# Substitutions in a nanobody against a Paenibacillus ECF-subfamily RNA polymerase sigma-70 factor

Target sequence: MKGTAVPSEKNEMRDASKSLSFGEKTEILKRYEAFSYQIAHYLLQEERAAQSAAEGALLELYRSEEFFRLTAIQKGEYVRKVSMKHALLVRRQADTSRMRA

Starting nanobody, numbered sequentially: QVQLVESGGGLVQAGGSLTLSCVASGRTFRIPQMGWFRQAPGKEREFVAAISRRLGITNYADSVKGRFTISRDDAKNTVYLQMNSLKPEETAVYYCAAQRRFLGDFDEDTYVYWGQGTQVTVSS

This is the structural model for those sequences.
Amino acid sequence: MKGTAVPSEKNEMRDASKSLSFGEKTEILKRYEAFSYQIAHYLLQEERAAQSAAEGALLELYRSEEFFRLTAIQKGEYVRKVSMKHALLVRRQADTSRMRA
Amino acid sequence: QVQLVESGGGLVQAGGSLTLSCVASGRTFRIPQMGWFRQAPGKEREFVAAISRRLGITNYADSVKGRFTISRDDAKNTVYLQMNSLKPEETAVYYCAAQRRFLGDFDEDTYVYWGQGTQVTVSS
């Protein structure tokens, strides 16, 4: 467990001590929060909606053990996909609310 | 524009408990991160705790871990700081603060909005 193999794709199913700590996860995610917001804002063109989408994306990333095992390049691609997904969800929710009016 | 208003300060004996509240108003969607700093007489202001608005991600200064709990009530735009097992050296003015980043930072320079402060006095 400690002194363990390099973080790699083969260490799924391991115990909790192989999981990054709360602080370690947040330090990694800080590197991507501006990128996530920029993607959401590009798609939604509205600050409140982009904030909501980026928050949803960051939460999903925080909860993803797979994300934290990725290389830096792979992490960037993963953030892009998750951020786009959340932007579309926010747009769909806005459309649904407008239709109910 | 965002305004922050603290409440809940007061006098408490060492070992006691106190809960601080901070109500945010205005364009609160612009402050995904809220937290607490404190400044004791003659000292620099220091980070205490922070919470991400909807992520629920919390950060604490090492000196308060296990004794302080930060929480949020989204419906009321309010952040709470539950302080247990208070020590005399925790006597300070406590400030609510907020920033535009989604994840906490310990550097007060990233915090854009500040409350007026509330005095906490812990007697021995």

All structures and binding outcomes here are predictions, with no experimental measurements behind them.

## Round 1: F102Y

Grafting F102Y onto the starting design, the first reference, loosened its predicted grip. In CDR3, F102 had nestled among target E33, Q51, A54, E55 and L58, with a backbone hydrogen bond to E33. The variant could not be placed reliably, perhaps because this site had no room for a hydroxyl.

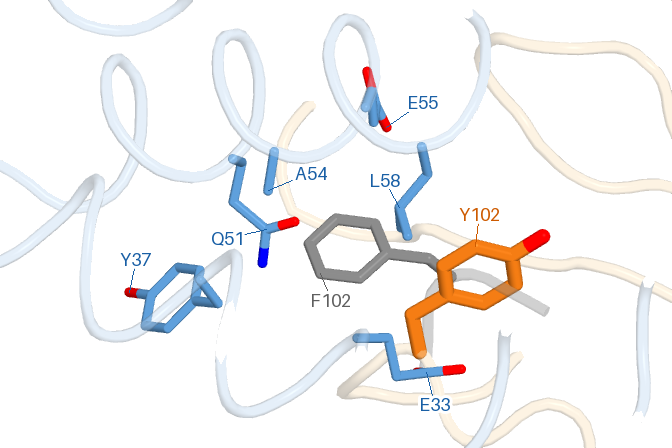
F102Y near target E33, Q51, A54, E55 and L58, with the old side chain gray, the new one orange and target residues blue. Here and below, any dashes link polar atoms that lie close in one sampled model; the discussion ignores those that don't recur across predictions.

## Round 2: L55S

As for L55S, the binder ended up binding worse in the prediction. L55 in CDR2 had rested against target L58 and L59, whereas the serine variant found no dependable orientation. A small polar group probably left those leucines poorly covered.

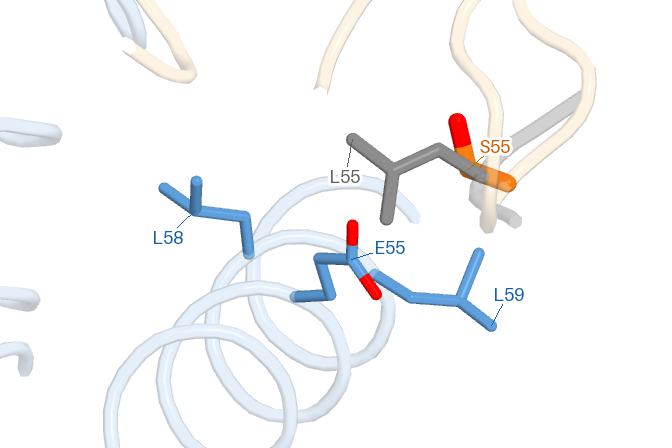
L55S near target E55, L58 and L59.

## Round 3: F29W

All told, the F29W variant was predicted to bind more strongly, and it became the reference. Both aromatics lay against target E47 and R48 from CDR1, so the larger indole presumably covered the same patch more fully. The gain came even though binder N59 left target F22 and binder R101 lost its salt bridge to target E33.

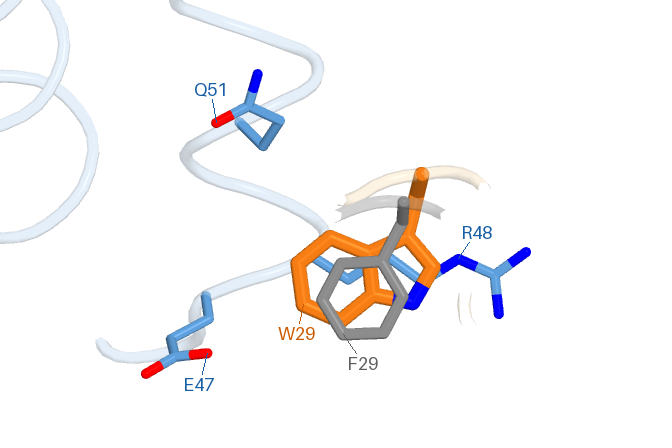
F29W near target E47, R48 and Q51.

## Round 4: L103F

What L103F did, basically, was leave predicted binding about as it was, so leucine stayed. L103 in CDR3 touched target T26, L29 and K30 and made a backbone hydrogen bond to E33. Phenylalanine preserved all of this and also leaned on E33, to no evident benefit.

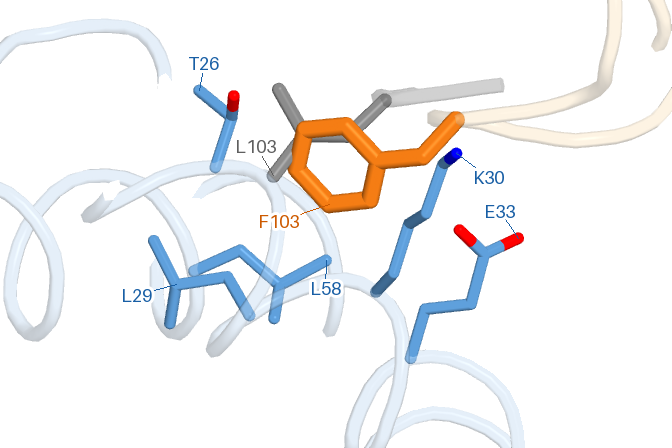
L103F near target T26, L29, K30 and E33.

## Round 5: P32L

Of the two, the reference and the P32L variant, the better predicted binder was the reference. P32 only grazed target Q51 and E55, yet leucine left the binding mode uncertain. Such light contacts explained little, though proline may have helped hold CDR1 in shape.

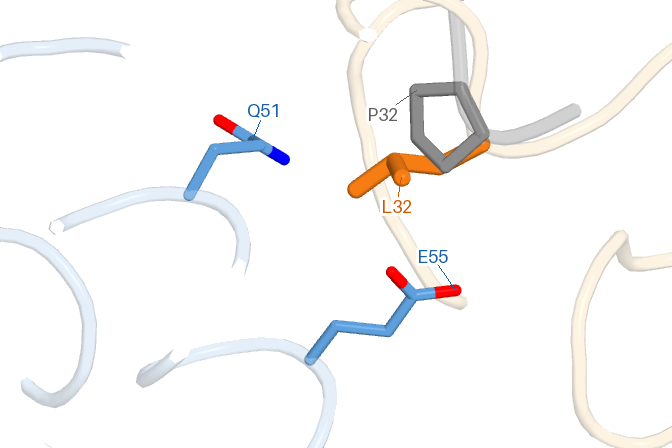
P32L near target Q51 and E55.

## Round 6: R54L

Relative to the reference, R54L was predicted to bind far better, and it was carried forward alongside F29W. R54 in CDR2 had lain against target E55, forming a salt bridge with it and a hydrogen bond to the backbone of target S52. Leucine instead settled against target L58 and L59, while binder W29 gained a backbone hydrogen bond to target Q51. Burying nonpolar surface was apparently worth more than polar bonds that must compete with water.

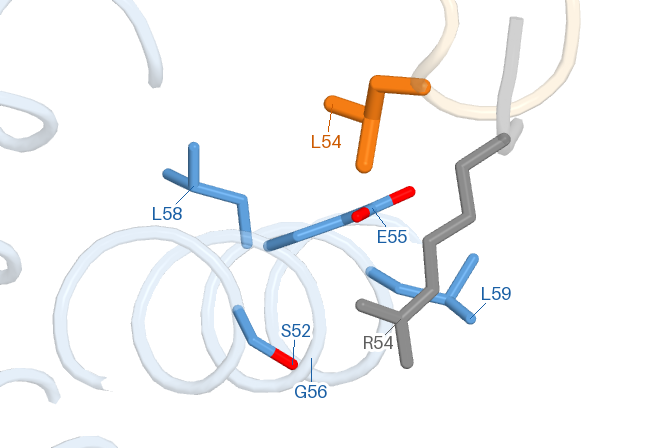
R54L near target S52, E55, L58 and L59.

## Round 7: L54F

Grafting L54F onto the new reference greatly loosened its predicted grip. Phenylalanine kept leucine's contacts with target L58 and L59 and reached E33, but the nanobody shifted. Binder W29 lost target E47 and its bond to Q51, and binder R101 came away from E33. The ring seemed to fit only at the expense of the other loops.

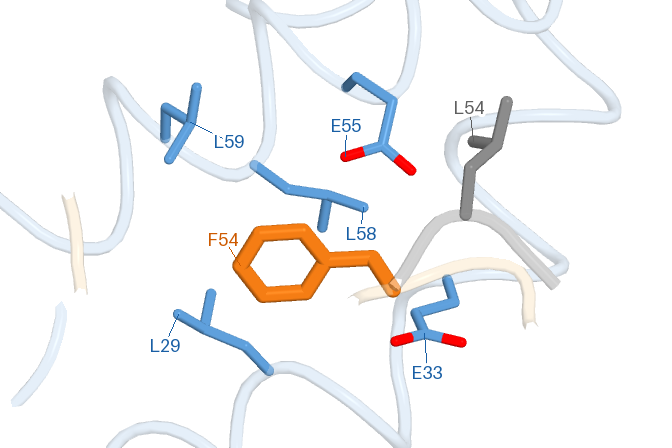
L54F near target E33, L58 and L59, with the old binder superposed on the new pose.

## Round 8: G104S

As for G104S, the binder ended up with much worse predicted binding. G104 in CDR3 merely brushed target E33, but the serine variant had no trustworthy placement. The loop may have needed a backbone conformation or tight clearance that glycine allows.

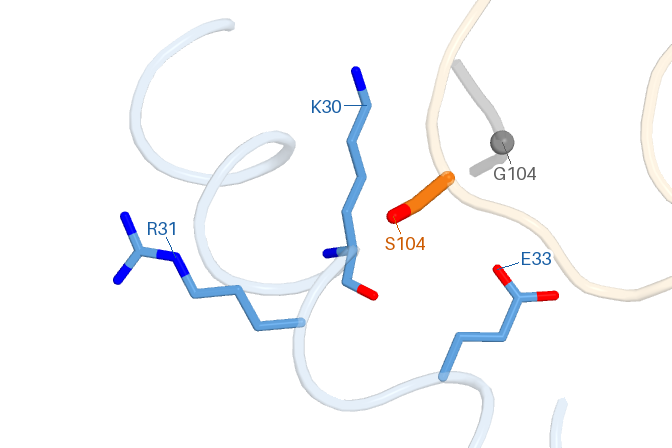
G104S near target K30, R31 and E33.

## Round 9: W29F

All told, the W29F variant was predicted to bind far more weakly. W29 had covered target E47 and R48 and bonded to Q51 through the backbone; with phenylalanine restored, no convincing complex emerged. Leucine at binder position 54 evidently could not make up for the smaller ring.

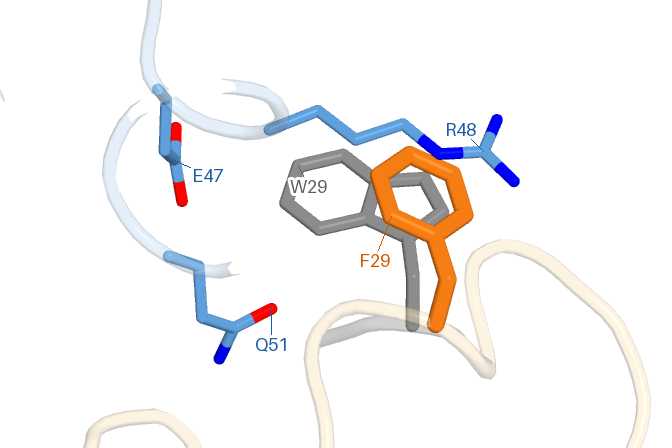
W29F near target E47, R48 and Q51.

## Round 10: F102Y

What F102Y did on the F29W/R54L reference was sharply reduce predicted binding. F102 had sat among target E33, Q51, E55 and L58, and tyrosine again left the docking unresolved. Seeing this in both backgrounds suggested that the hydroxyl itself was the obstacle.

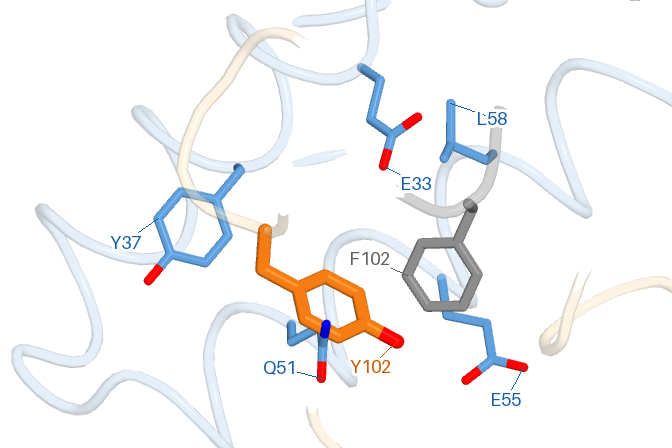
F102Y near target E33, Y37, Q51, E55 and L58.

## Round 11: L55V

Between the reference and the L55V variant, neither was clearly the better predicted binder, and leucine was retained. L55 by now lay against target L59 and Y62. Valine made no persistent target contact, but binder R53 gained a hydrogen bond to target Q51, possibly in compensation. Serine had been tested before L54 covered the target's leucines, so the different outcomes could reflect background as well as polarity.

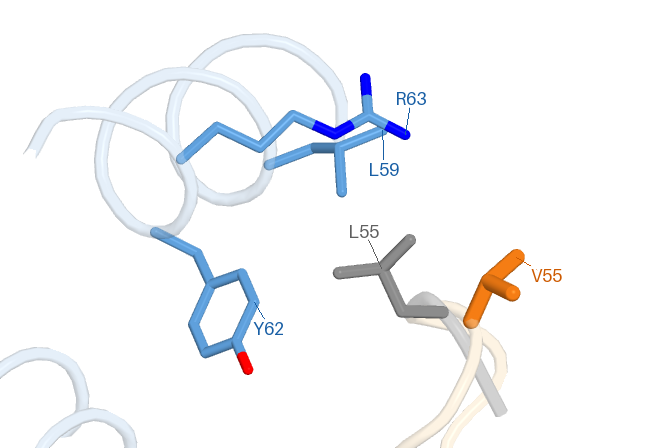
L55V near target L59, Y62 and R63.

## Round 12: R30S

Relative to the reference, R30S was expected to bind far worse. R30 in CDR1 had formed a salt bridge with target E47. Serine, short and uncharged, only skimmed target Q51, and binder W29 lost its bond to that residue. Unlike the salt bridge from binder position 54, this one appeared to anchor its loop.

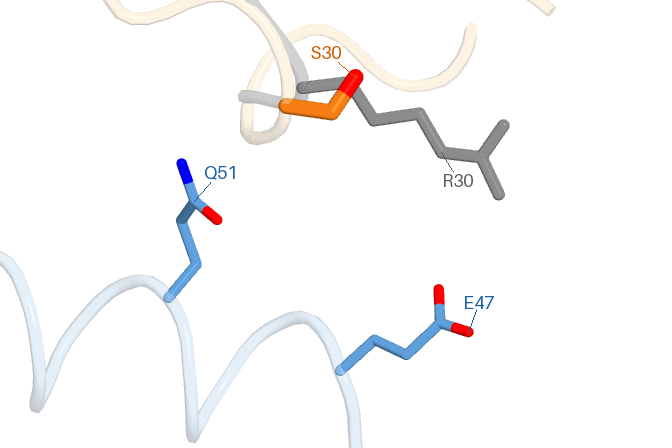
R30S near target E47 and Q51.

## Round 13: L103I

Grafting L103I onto the reference severely weakened its modelled grip. L103 had lain across target L29 and K30 with its backbone bonded to E33, whereas the isoleucine variant could not be positioned with any certainty. Since phenylalanine had been tolerated earlier, the likely problem was branching next to the backbone.

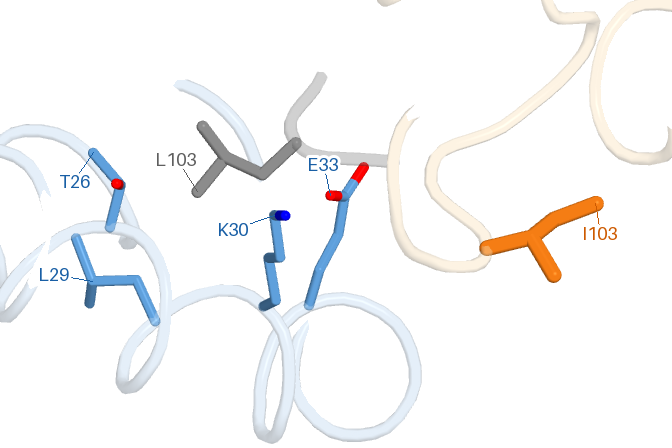
L103I near target T26, L29, K30 and E33.

## Round 14: G104T

As for G104T, predicted binding ended up far worse. Replacing glycine's glancing contact with target E33 again produced no reliable complex. Threonine, like serine, adds a side chain and restricts the backbone, and either effect could have disturbed CDR3.

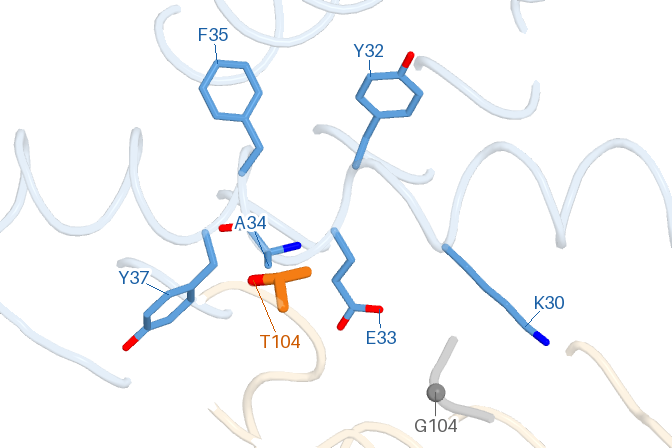
G104T near target K30, E33, A34 and Y37.

## Round 15: L103R

All told, the L103R variant bound much more weakly in the prediction and had no well-defined pose. Arginine put a positive charge where leucine had met target L29 and K30. Repulsion from the lysine and poorer nonpolar contact plausibly outweighed any attraction to target E33.

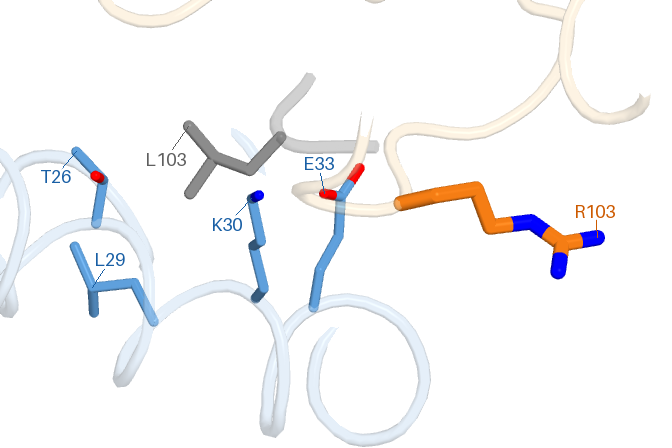
L103R near target T26, L29, K30 and E33.

## Round 16: W29Y

What W29Y did, basically, was cut predicted binding steeply. Tyrosine still touched target R48 but lost tryptophan's contact with E47 and the backbone bond to Q51. As with phenylalanine, a single ring seemed too small for this patch.

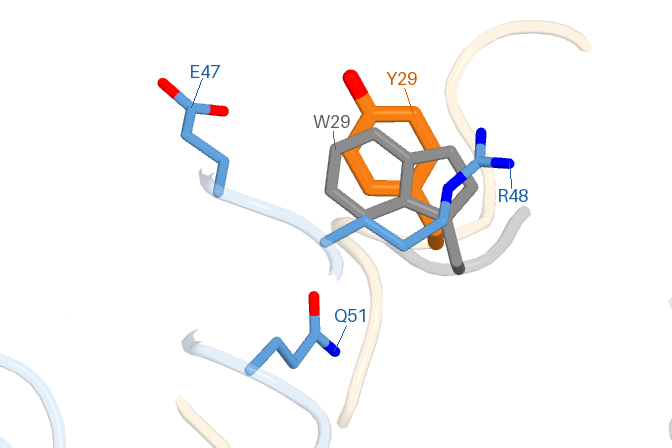
W29Y near target E47, R48 and Q51.

## Round 17: F102I

Of the reference and the F102I variant, the reference was the better predicted binder. Isoleucine kept the backbone bond to target E33 and the contacts with E33, E55 and L58, but traded Q51 for A54. Binder W29 also lost its bond to Q51, and binder R101 its contact with E33, suggesting that the flat ring had helped seat its neighbours.

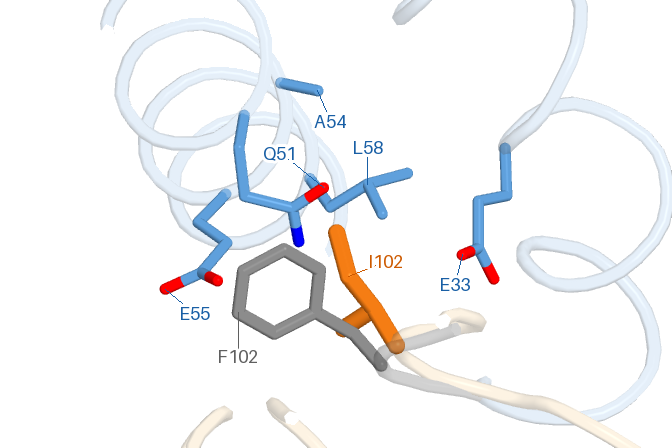
F102I near target E33, Q51, A54, E55 and L58.

## Round 18: F102L

Relative to the reference, F102L probably bound worse, though this prediction was less certain. Leucine retained the backbone bond to target E33 but otherwise reached only E55 and L58, and binder W29 again lost its bond to Q51. Hydrophobicity alone did not appear to replace phenylalanine's shape.

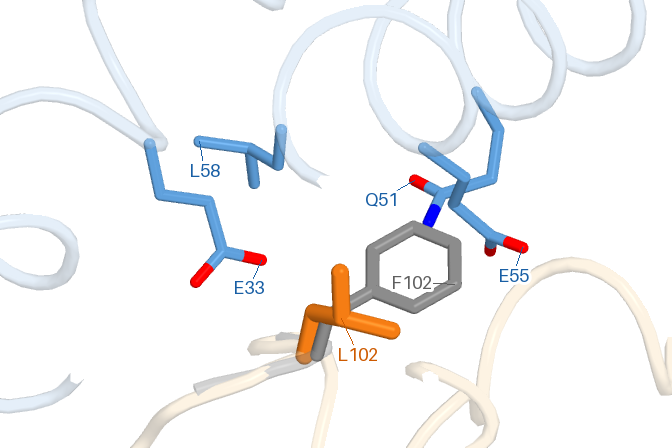
F102L near target E33, Q51, E55 and L58.

## Round 19: W29Q

Grafting W29Q onto the reference loosened its predicted grip drastically. Where tryptophan had spanned target E47 and R48, glutamine yielded no credible arrangement. Although able to form hydrogen bonds, it lacks the broad face that this patch seemed to need.

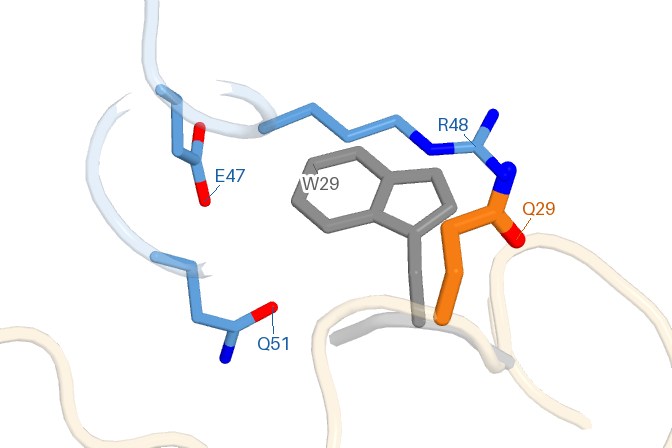
W29Q near target E47, R48 and Q51.

## What this target wants from a binder

The best design overall was F29W/R54L, predicted to bind far better than the start, with moderate confidence in its interface.

Final sequence: QVQLVESGGGLVQAGGSLTLSCVASGRTWRIPQMGWFRQAPGKEREFVAAISRLLGITNYADSVKGRFTISRDDAKNTVYLQMNSLKPEETAVYYCAAQRRFLGDFDEDTYVYWGQGTQVTVSS

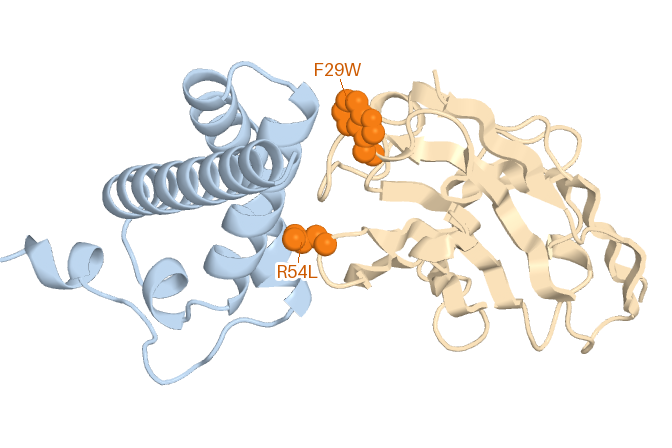
The final complex, with the target pale blue, the binder pale orange and the substituted W29 and L54 side chains as orange spheres.

On this helical surface, the predictions favored a broad tryptophan at binder position 29 over target E47 and R48, with arginine at 30 pairing with E47. In CDR2, they favored leucine at 54 against target L58 and L59, while 55 accepted leucine or valine.

In CDR3, the predictions favored phenylalanine at 102 and leucine at 103, both bonded through the backbone to target E33, followed by glycine at 104. Phenylalanine was also tolerated at 103 in an earlier background. Binder I57 against target F22 and T26, R101 against E33 and A34, and D105 paired with K30 completed the modelled interface, but were never varied.

The models argued against smaller residues at binder position 29, serine at 30 or 55, leucine in place of P32, and arginine or phenylalanine at 54. They also disfavored tyrosine, isoleucine and probably leucine at 102, isoleucine or arginine at 103, and even small side chains at 104. Shape appeared to matter as much as chemical class, since several seemingly conservative substitutions carried large predicted costs.